How can a small protein grip a surface where oily side chains lie among charged ones, and where strands give way to a loop with polar backbone groups? A binder has to cover the nonpolar parts while making up for any water it strips from the polar ones. That is the problem at this site on acyl-coenzyme A thioesterase THEM4 from Halanaerobiales. All structures and binding effects described here are computed, not measured.

Target sequence: MNNNEAKMCFACGPENPISLGLKFEEISQNRVRAEFTPTANHQGYTGIIHGGLTATLLDEAMAYVVGFKGIKAFTAELNIRFRKAIEVGKPLEIIGEYKKSKKSSIANIYYTEAKIFDKDGNLKAKAEAKFIEE

Starting binder, a 75-residue minibinder: NDDDNLEESDVRILFNTAGRKLRRGRISERTVLRAAIRFFGDADGRELFRVVKNGTADEIDAALDEFLAKLRAAQ

Predicted complex (target, then binder):
């Protein structure tokens, strides 16, 4: 939203012709949600989305949950677990969650998690991230 | 201030961030030096500070590898 608005953003930029078009909404104080249905343009192996695309979905959800709190921060660490292959053409739900922060004299660190579910509620992938205050 | 509740990966993120902030003038040398000494003691903290101020990201990571290993060994 406000801190991730960039017009040409690969994940959410409204002016980027190859943008994923992600639209995250705040569903509670610490949680954001978007839907996404991959096309053949997102695949790695035929019919299966590229793992890097999965990483983009997870990172963007976590960036948005930090951004909805008015925090300007960058991804400093991203840790992903791939549970099941994600198929082209199947709708996904992507949830980002803010967990906590730690303050230091150098910078604040923000801790987040994200998950991707298929329409049947099966967990396809999950991630944790640390964001560092600019 | 959560300095006593930081994981090793957090410390690594912080001191790489300190390097970038020093180059942009967004943090004082005194602040970074005091933090380095707090985490690693006088001698190692001063050496880490010198590397954070003057080194590349790779040099910073190498120094952190060394000093974090020394902390683990002292546990």
């Amino acid at each position: 939203m406000n801190n991730n608005e960039a017009k040409m953003c690969f994940a959410c930029g409204p002016e980027n012709p190859i943008s994923l078009g992600l639209k995250f909404e705040e569903i509670s104080q610490n949680r954001v949600r978007a839907e996404f249905t991959p096309t053949a343009n997102h695949q790695g192996y035929t019919g299966i989305i590229h793992g890097g695309l999965t990483a983009t979905l997870l990172d963007e959800a976590m960036a948005y949950v930090v951004g909805f709190k008015g925090i300007k921060a960058f991804t400093a660490e991203l840790n992903i677990r791939f549970r099941k292959a994600i198929e082209v053409g199947k709708p996904l739900e992507i949830i980002g969650e803010y967990k906590k922060s730690k303050k230091s004299s150098i910078a604040n660190i923000y801790y987040t998690e994200a998950k991707i579910f298929d329409k049947d509620g099966n967990l396809k992938a999950k991630a944790e991230a640390k964001f560092i205050e600019e | 201030n959560d300095d006593d509740n930081l994981e090793e990966s957090d410390v690594r993120i912080l001191f790489n961030t300190a390097g970038r902030k020093l180059r942009r003038g967004r943090i004082s040398e005194r602040t970074v030096l005091r933090a380095a000494i707090r985490f690693f003691g006088d001698a190692d903290g001063r050496e880490l500070f010198r590397v954070v101020k003057n080194g590349t990201a790779d040099e910073i990571d190498a120094a952190l590898d060394e000093f974090l290993a020394k902390l683990r060994a002292a546990q």

Each round mutates the parent sequence, meaning the best binder so far, and is compared with it.

Round 1. What follows from N to G at position 1?

Result: The mutation is predicted to be harmless. At the tip of the binder's opening loop, N1 only grazes target K103, S104 and S105. G1 has no lasting contact, while binder D3 settles against target S104. The parent sequence stays.

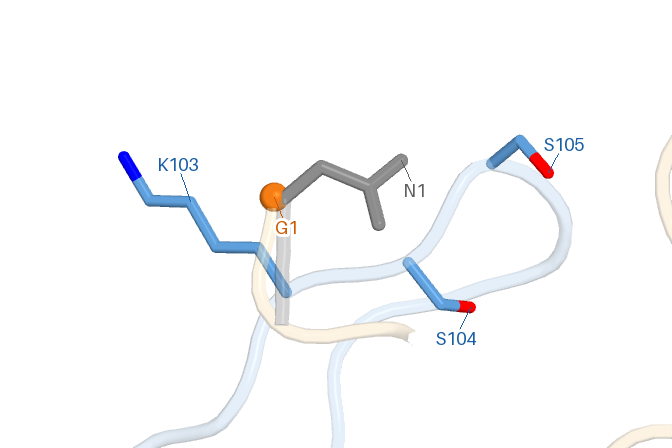
N to G at position 1, with the old side chain gray, the new residue orange, and target K103, S104 and S105 blue. The close-ups each come from a single predicted structure, whose polar contacts are dashed; the text goes by what most predictions agree on, which may be fewer bonds.

Round 2. What does R to H at position 12 do?

Result: Predicted binding is about the same, and the mutation is not kept. Although this position lies in helix 1, the binder's main contact helix, neither side chain steadily engages the target.

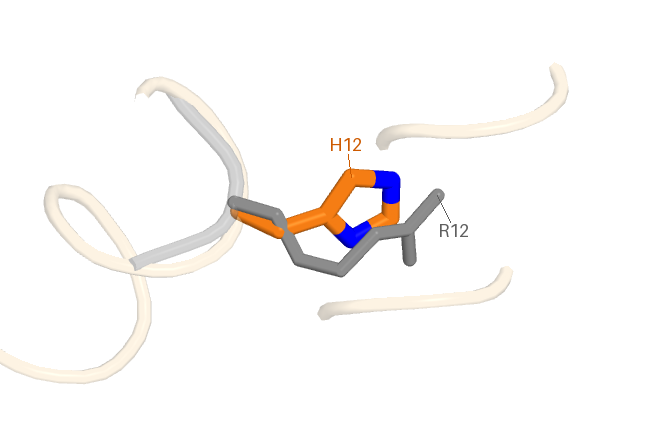
R to H at position 12, with no target residue near enough to draw.

Round 3. How does R to H at position 38 fare?

Result: It scores level with the parent sequence, which stands. R38, in binder helix 2, just brushes target S105, and histidine gives up that touch at no evident cost.

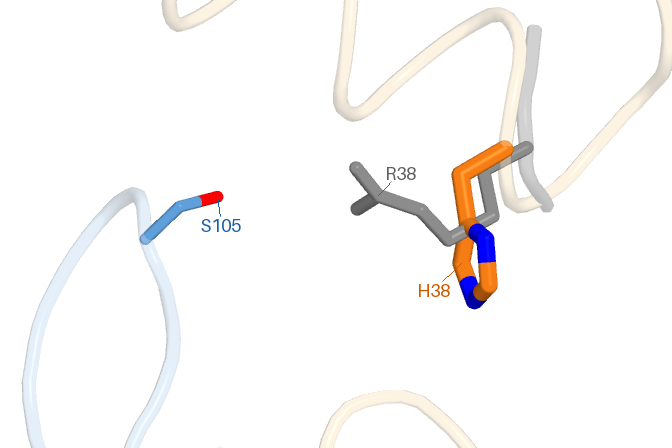
R to H at position 38, beside target S105.

Round 4. And R to N at position 38?

Result: The calculation has no clear preference, so binder R38 remains. Asparagine also loses the touch on target S105, suggesting that this contact contributes little.

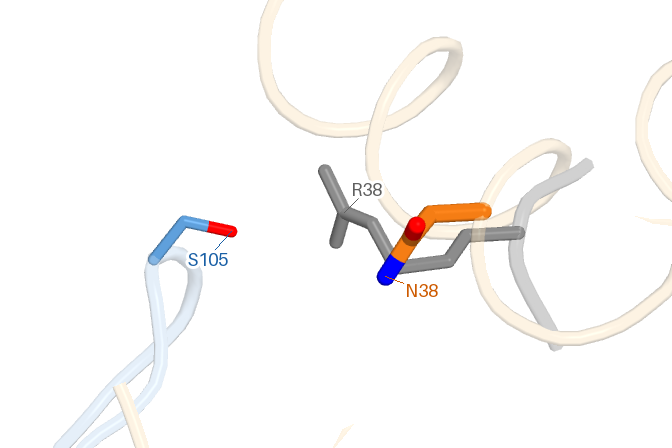
R to N at position 38, beside target S105.

Round 5. What happens with L to E at position 14?

Result: Predicted binding is far weaker, and the mutation is dropped. L14, in binder helix 1, nestles among target S104, I106, A107 and I109. With glutamate, the binder cannot be placed reliably. The likely reason is the cost of burying a negative charge on a largely nonpolar patch.

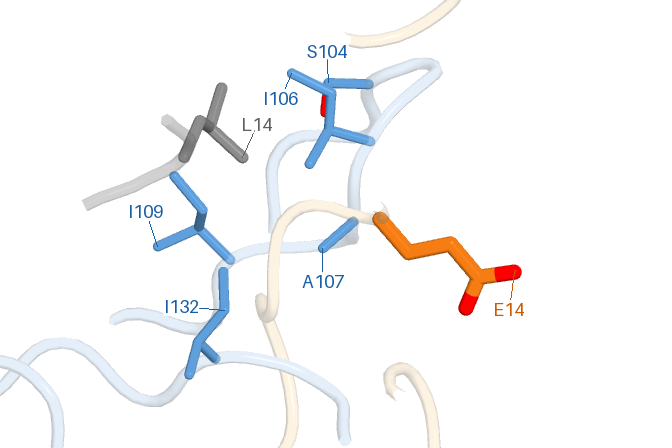
L to E at position 14, overlaid on the parent's pose, with target S104, I106, A107, I109 and I132.

Round 6. What comes of combining N to Q at position 1, D to M at position 2, S to W at position 9 and T to N at position 31?

Result: The set is strongly disfavored by the calculation and is discarded. In the parent, binder N1 skims the target, D2 lies against target K102 and hydrogen-bonds to the K103 backbone, S9 hydrogen-bonds to target K130, and T31 rests on target S105. The variant has no dependable bound arrangement. Bulky tryptophan may fit poorly where serine sits, but no single mutation can be blamed.

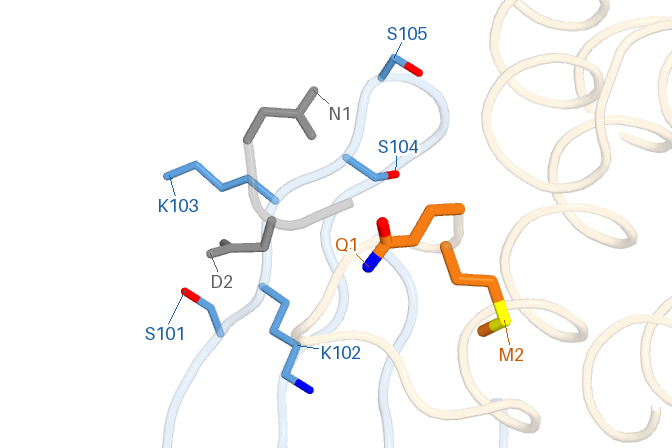
D to M at position 2 and N to Q at position 1, overlaid on the parent's pose, with target S101 through S105.

Round 7. What about D to N at position 2?

Result: The mutation is computed to be neutral and is not adopted. Binder N2 loses the hydrogen bonds to target K103 and only skims that region. Binder D4 now leans on target K102, which may compensate.

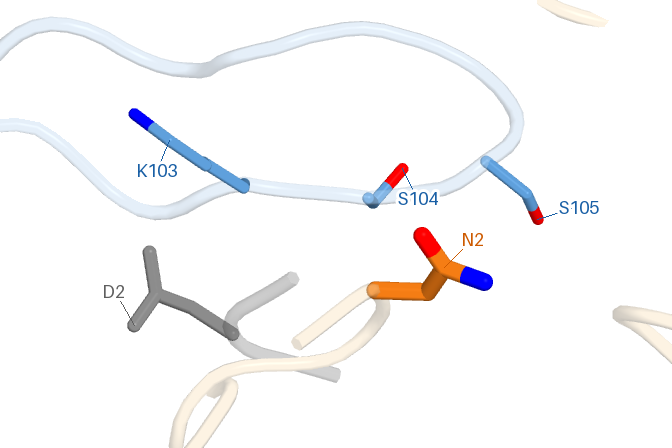
D to N at position 2, with the old binder overlaid on the new pose, near target K103, S104 and S105.

Round 8. Does N to D at position 1 matter?

Result: It scores about even with the parent sequence, which is retained. Despite its added charge, binder D1 makes the same glancing contacts with target K103, S104 and S105.

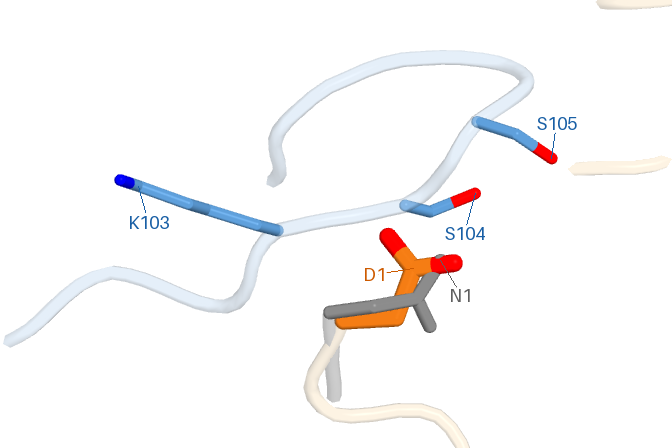
N to D at position 1, near target K103, S104 and S105.

Round 9. What is the effect of D to E at position 42?

Result: Predicted binding hardly moves, and the parent stays. Neither acid at this position in binder helix 3 holds a contact with the target.

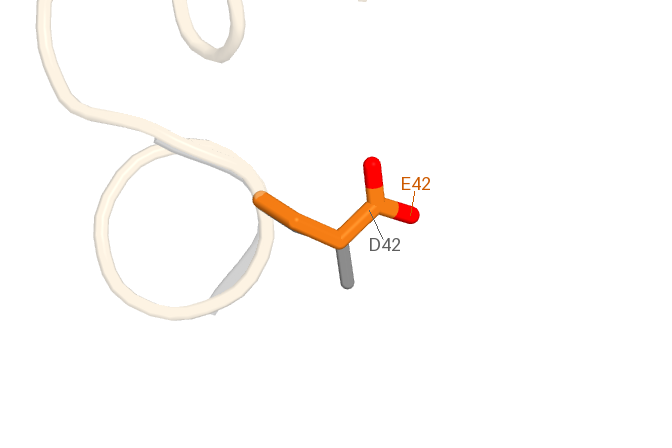
D to E at position 42, with no target residue close enough to show.

Round 10. How does T to A at position 17 turn out?

Result: It is predicted to be harmless, but is not carried forward. In binder helix 1, alanine still rests on target I132, so the threonine hydroxyl seems dispensable. Meanwhile, binder K21 shifts its hydrogen bonding from the backbone of target I106 to that of E133 and E134.

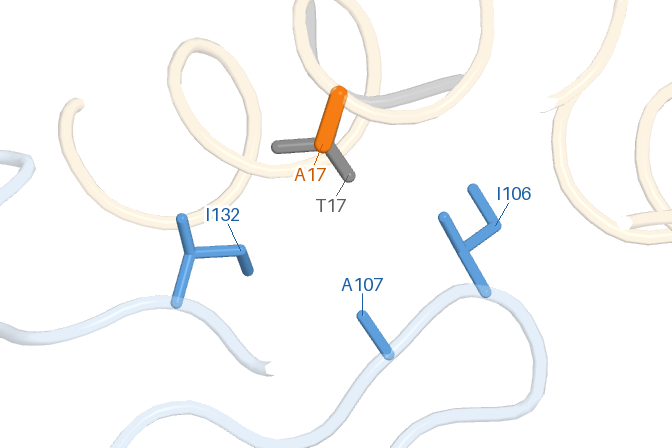
T to A at position 17, with target I106, A107 and I132.

Round 11. What if T to A at position 17 joins N to D at position 1, N to D at position 5 and R to E at position 50?

Result: The calculation finds little difference, leaving the parent in place. Binder A17 still meets target I132, and binder D5 keeps its backbone hydrogen bond to target K102 while also leaning on it. Binder D1 remains peripheral, and position 50 has no steady contact either way. Binder K21 loses its bond to the target I106 backbone.

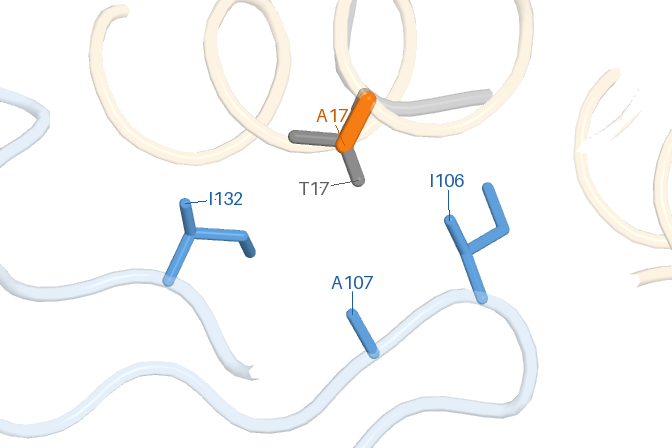
T to A at position 17 within the combined variant, with target I106, A107 and I132.

Round 12. What does D to E at position 3 do?

Result: The mutation is predicted to be helpful, and this variant becomes the parent sequence. In the binder's opening loop, D3 only brushes target K103, S104 and S105. E3 lies against S104 and hydrogen-bonds to both the backbone and side chain of S105. Since the charge is unchanged, the gain probably comes from reach: one more methylene brings the carboxylate to the target loop's donors.

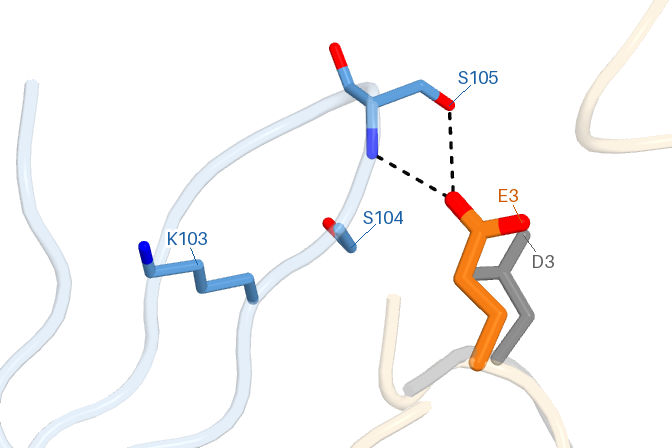
D to E at position 3, with target K103, S104 and S105.

Round 13. What follows from E to T at position 7, D to E at position 10, F to R at position 39 and E to D at position 59?

Result: Together they score about the same as the parent sequence, and none is kept. Binder positions 7 and 10 lose their salt bridges to target K130, but E10 pairs with target K102 and retains contact with I109 and a hydrogen bond to Y111. Binder S9 switches from target K130 to E77, and binder L6 leaves target K102. Positions 39 and 59 stay out of the interface. The new polar contacts may offset those lost.

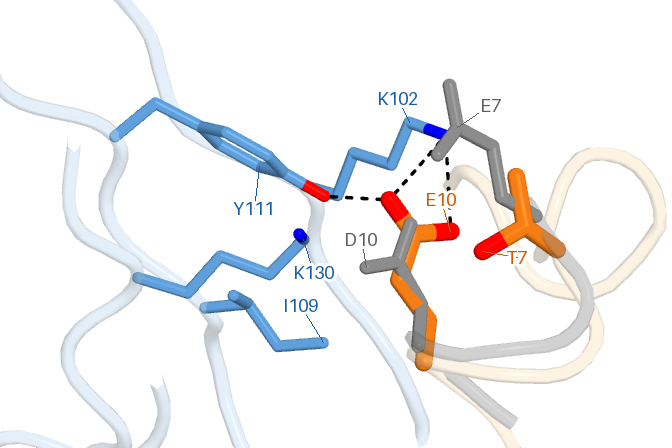
D to E at position 10 and E to T at position 7, with target K102, I109, Y111 and K130.

Round 14. How does L to V at position 14 fare?

Result: It scores below the parent sequence and is set aside. Binder V14 still meets target I106 and I109 but no longer S104 or A107, and the salt bridge from binder E7 to target K130 disappears. Valine is nonpolar but a carbon smaller, so it probably fills this space less well.

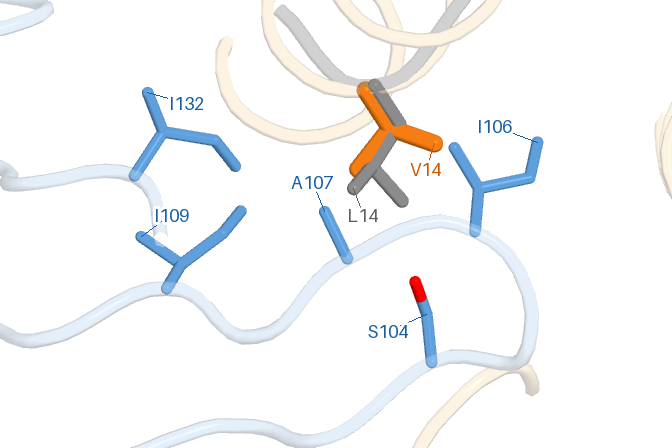
L to V at position 14, with target S104, I106, A107, I109 and I132.

Round 15. What comes of N to D at position 5, E to T at position 7, L to I at position 14 and K to R at position 21?

Result: The set is computed to be favorable, and all four mutations enter the parent sequence. In binder helix 1, K21 hydrogen-bonds to the target I106 backbone and rests on E134. R21 keeps both contacts, adds a hydrogen bond to the E134 backbone, lies against A107 and E133, and forms a salt bridge with E133. Arginine's broad guanidinium group suits such a cluster of acceptors. Binder R20 also gains contact with target F74 and the E133 backbone, and binder S9 bonds to target E77.

Binder D5 preserves the backbone bond to target K102, while T7 gives up the salt bridge to target K130. Binder I14 meets only target I106 and I109, as valine does, but retains leucine's volume. R21 is a plausible source of the gain, though no variant tests it alone.

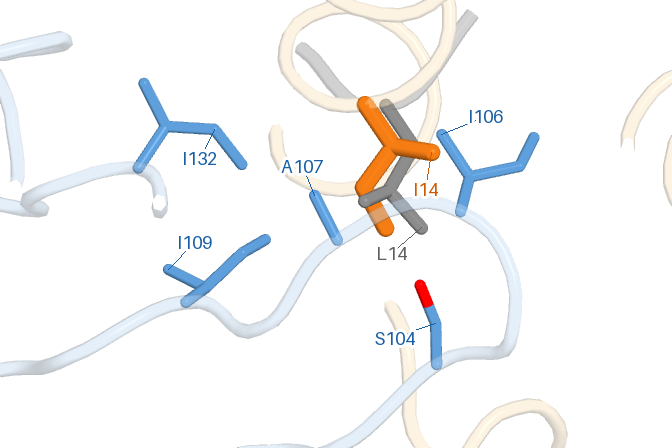
L to I at position 14, with target S104, I106, A107, I109 and I132.

Round 16. What happens with N to D at position 1, D to F at position 10, I to E at position 13 and T to Q at position 31?

Result: Predicted binding is much weaker, so the parent stands. Binder F10 lies against target K102, S104 and I109, but cannot make aspartate's salt bridges to K102 and K130 or its hydrogen bond to Y111. Binder I13 covers target A76, K130 and I132, whereas E13 meets only I109. Binder Q31 loosens from target S105, binder D1 loses its faint contacts, and binder D2 lets go of target K102 and K103. Putting an oily group among charges and a charge on an oily patch probably explains much of the loss, but the effects cannot be separated.

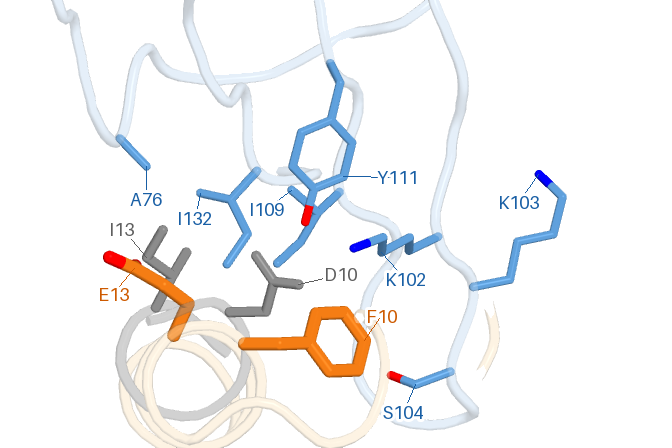
D to F at position 10 and I to E at position 13, with target residues including A76, K102, I109, Y111 and I132.

The best design is the one from round 15, carrying E3, D5, T7, I14 and R21. Its predicted binding is far stronger than that of the starting binder, and its interface is modelled with confidence.

Final sequence: NDEDDLTESDVRIIFNTAGRRLRRGRISERTVLRAAIRFFGDADGRELFRVVKNGTADEIDAALDEFLAKLRAAQ

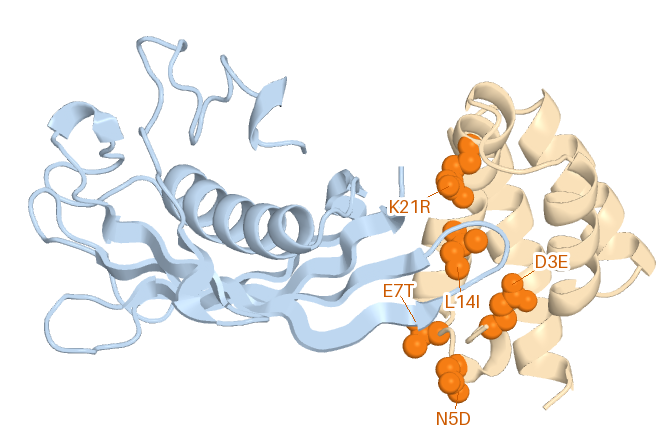
The final complex, with the target pale blue, the binder pale orange, and side chains that differ from the start as orange spheres.

The predictions favor a nonpolar center with polar partners around it. Binder positions 13 and 14 appear to need substantial aliphatic side chains to cover target A76, I132, I106 and I109, with leucine or isoleucine at 14. Binder F15, A18, I27 and A35 also surround target I106, though they are untested, and position 17 accepts threonine or alanine.

Around that center, the calculation favors glutamate at binder position 3 to reach target S105. Less directly, it supports an acid at 10 facing target K102, Y111 and K130, and arginine at 21 facing target E133 and E134. The single mutations tried at binder positions 1, 12, 38 and 42 make little difference. The predictions argue against an acid or a smaller side chain at 14 and, from combined mutations only, suggest avoiding charge at 13 and large aromatic groups at 9 and 10.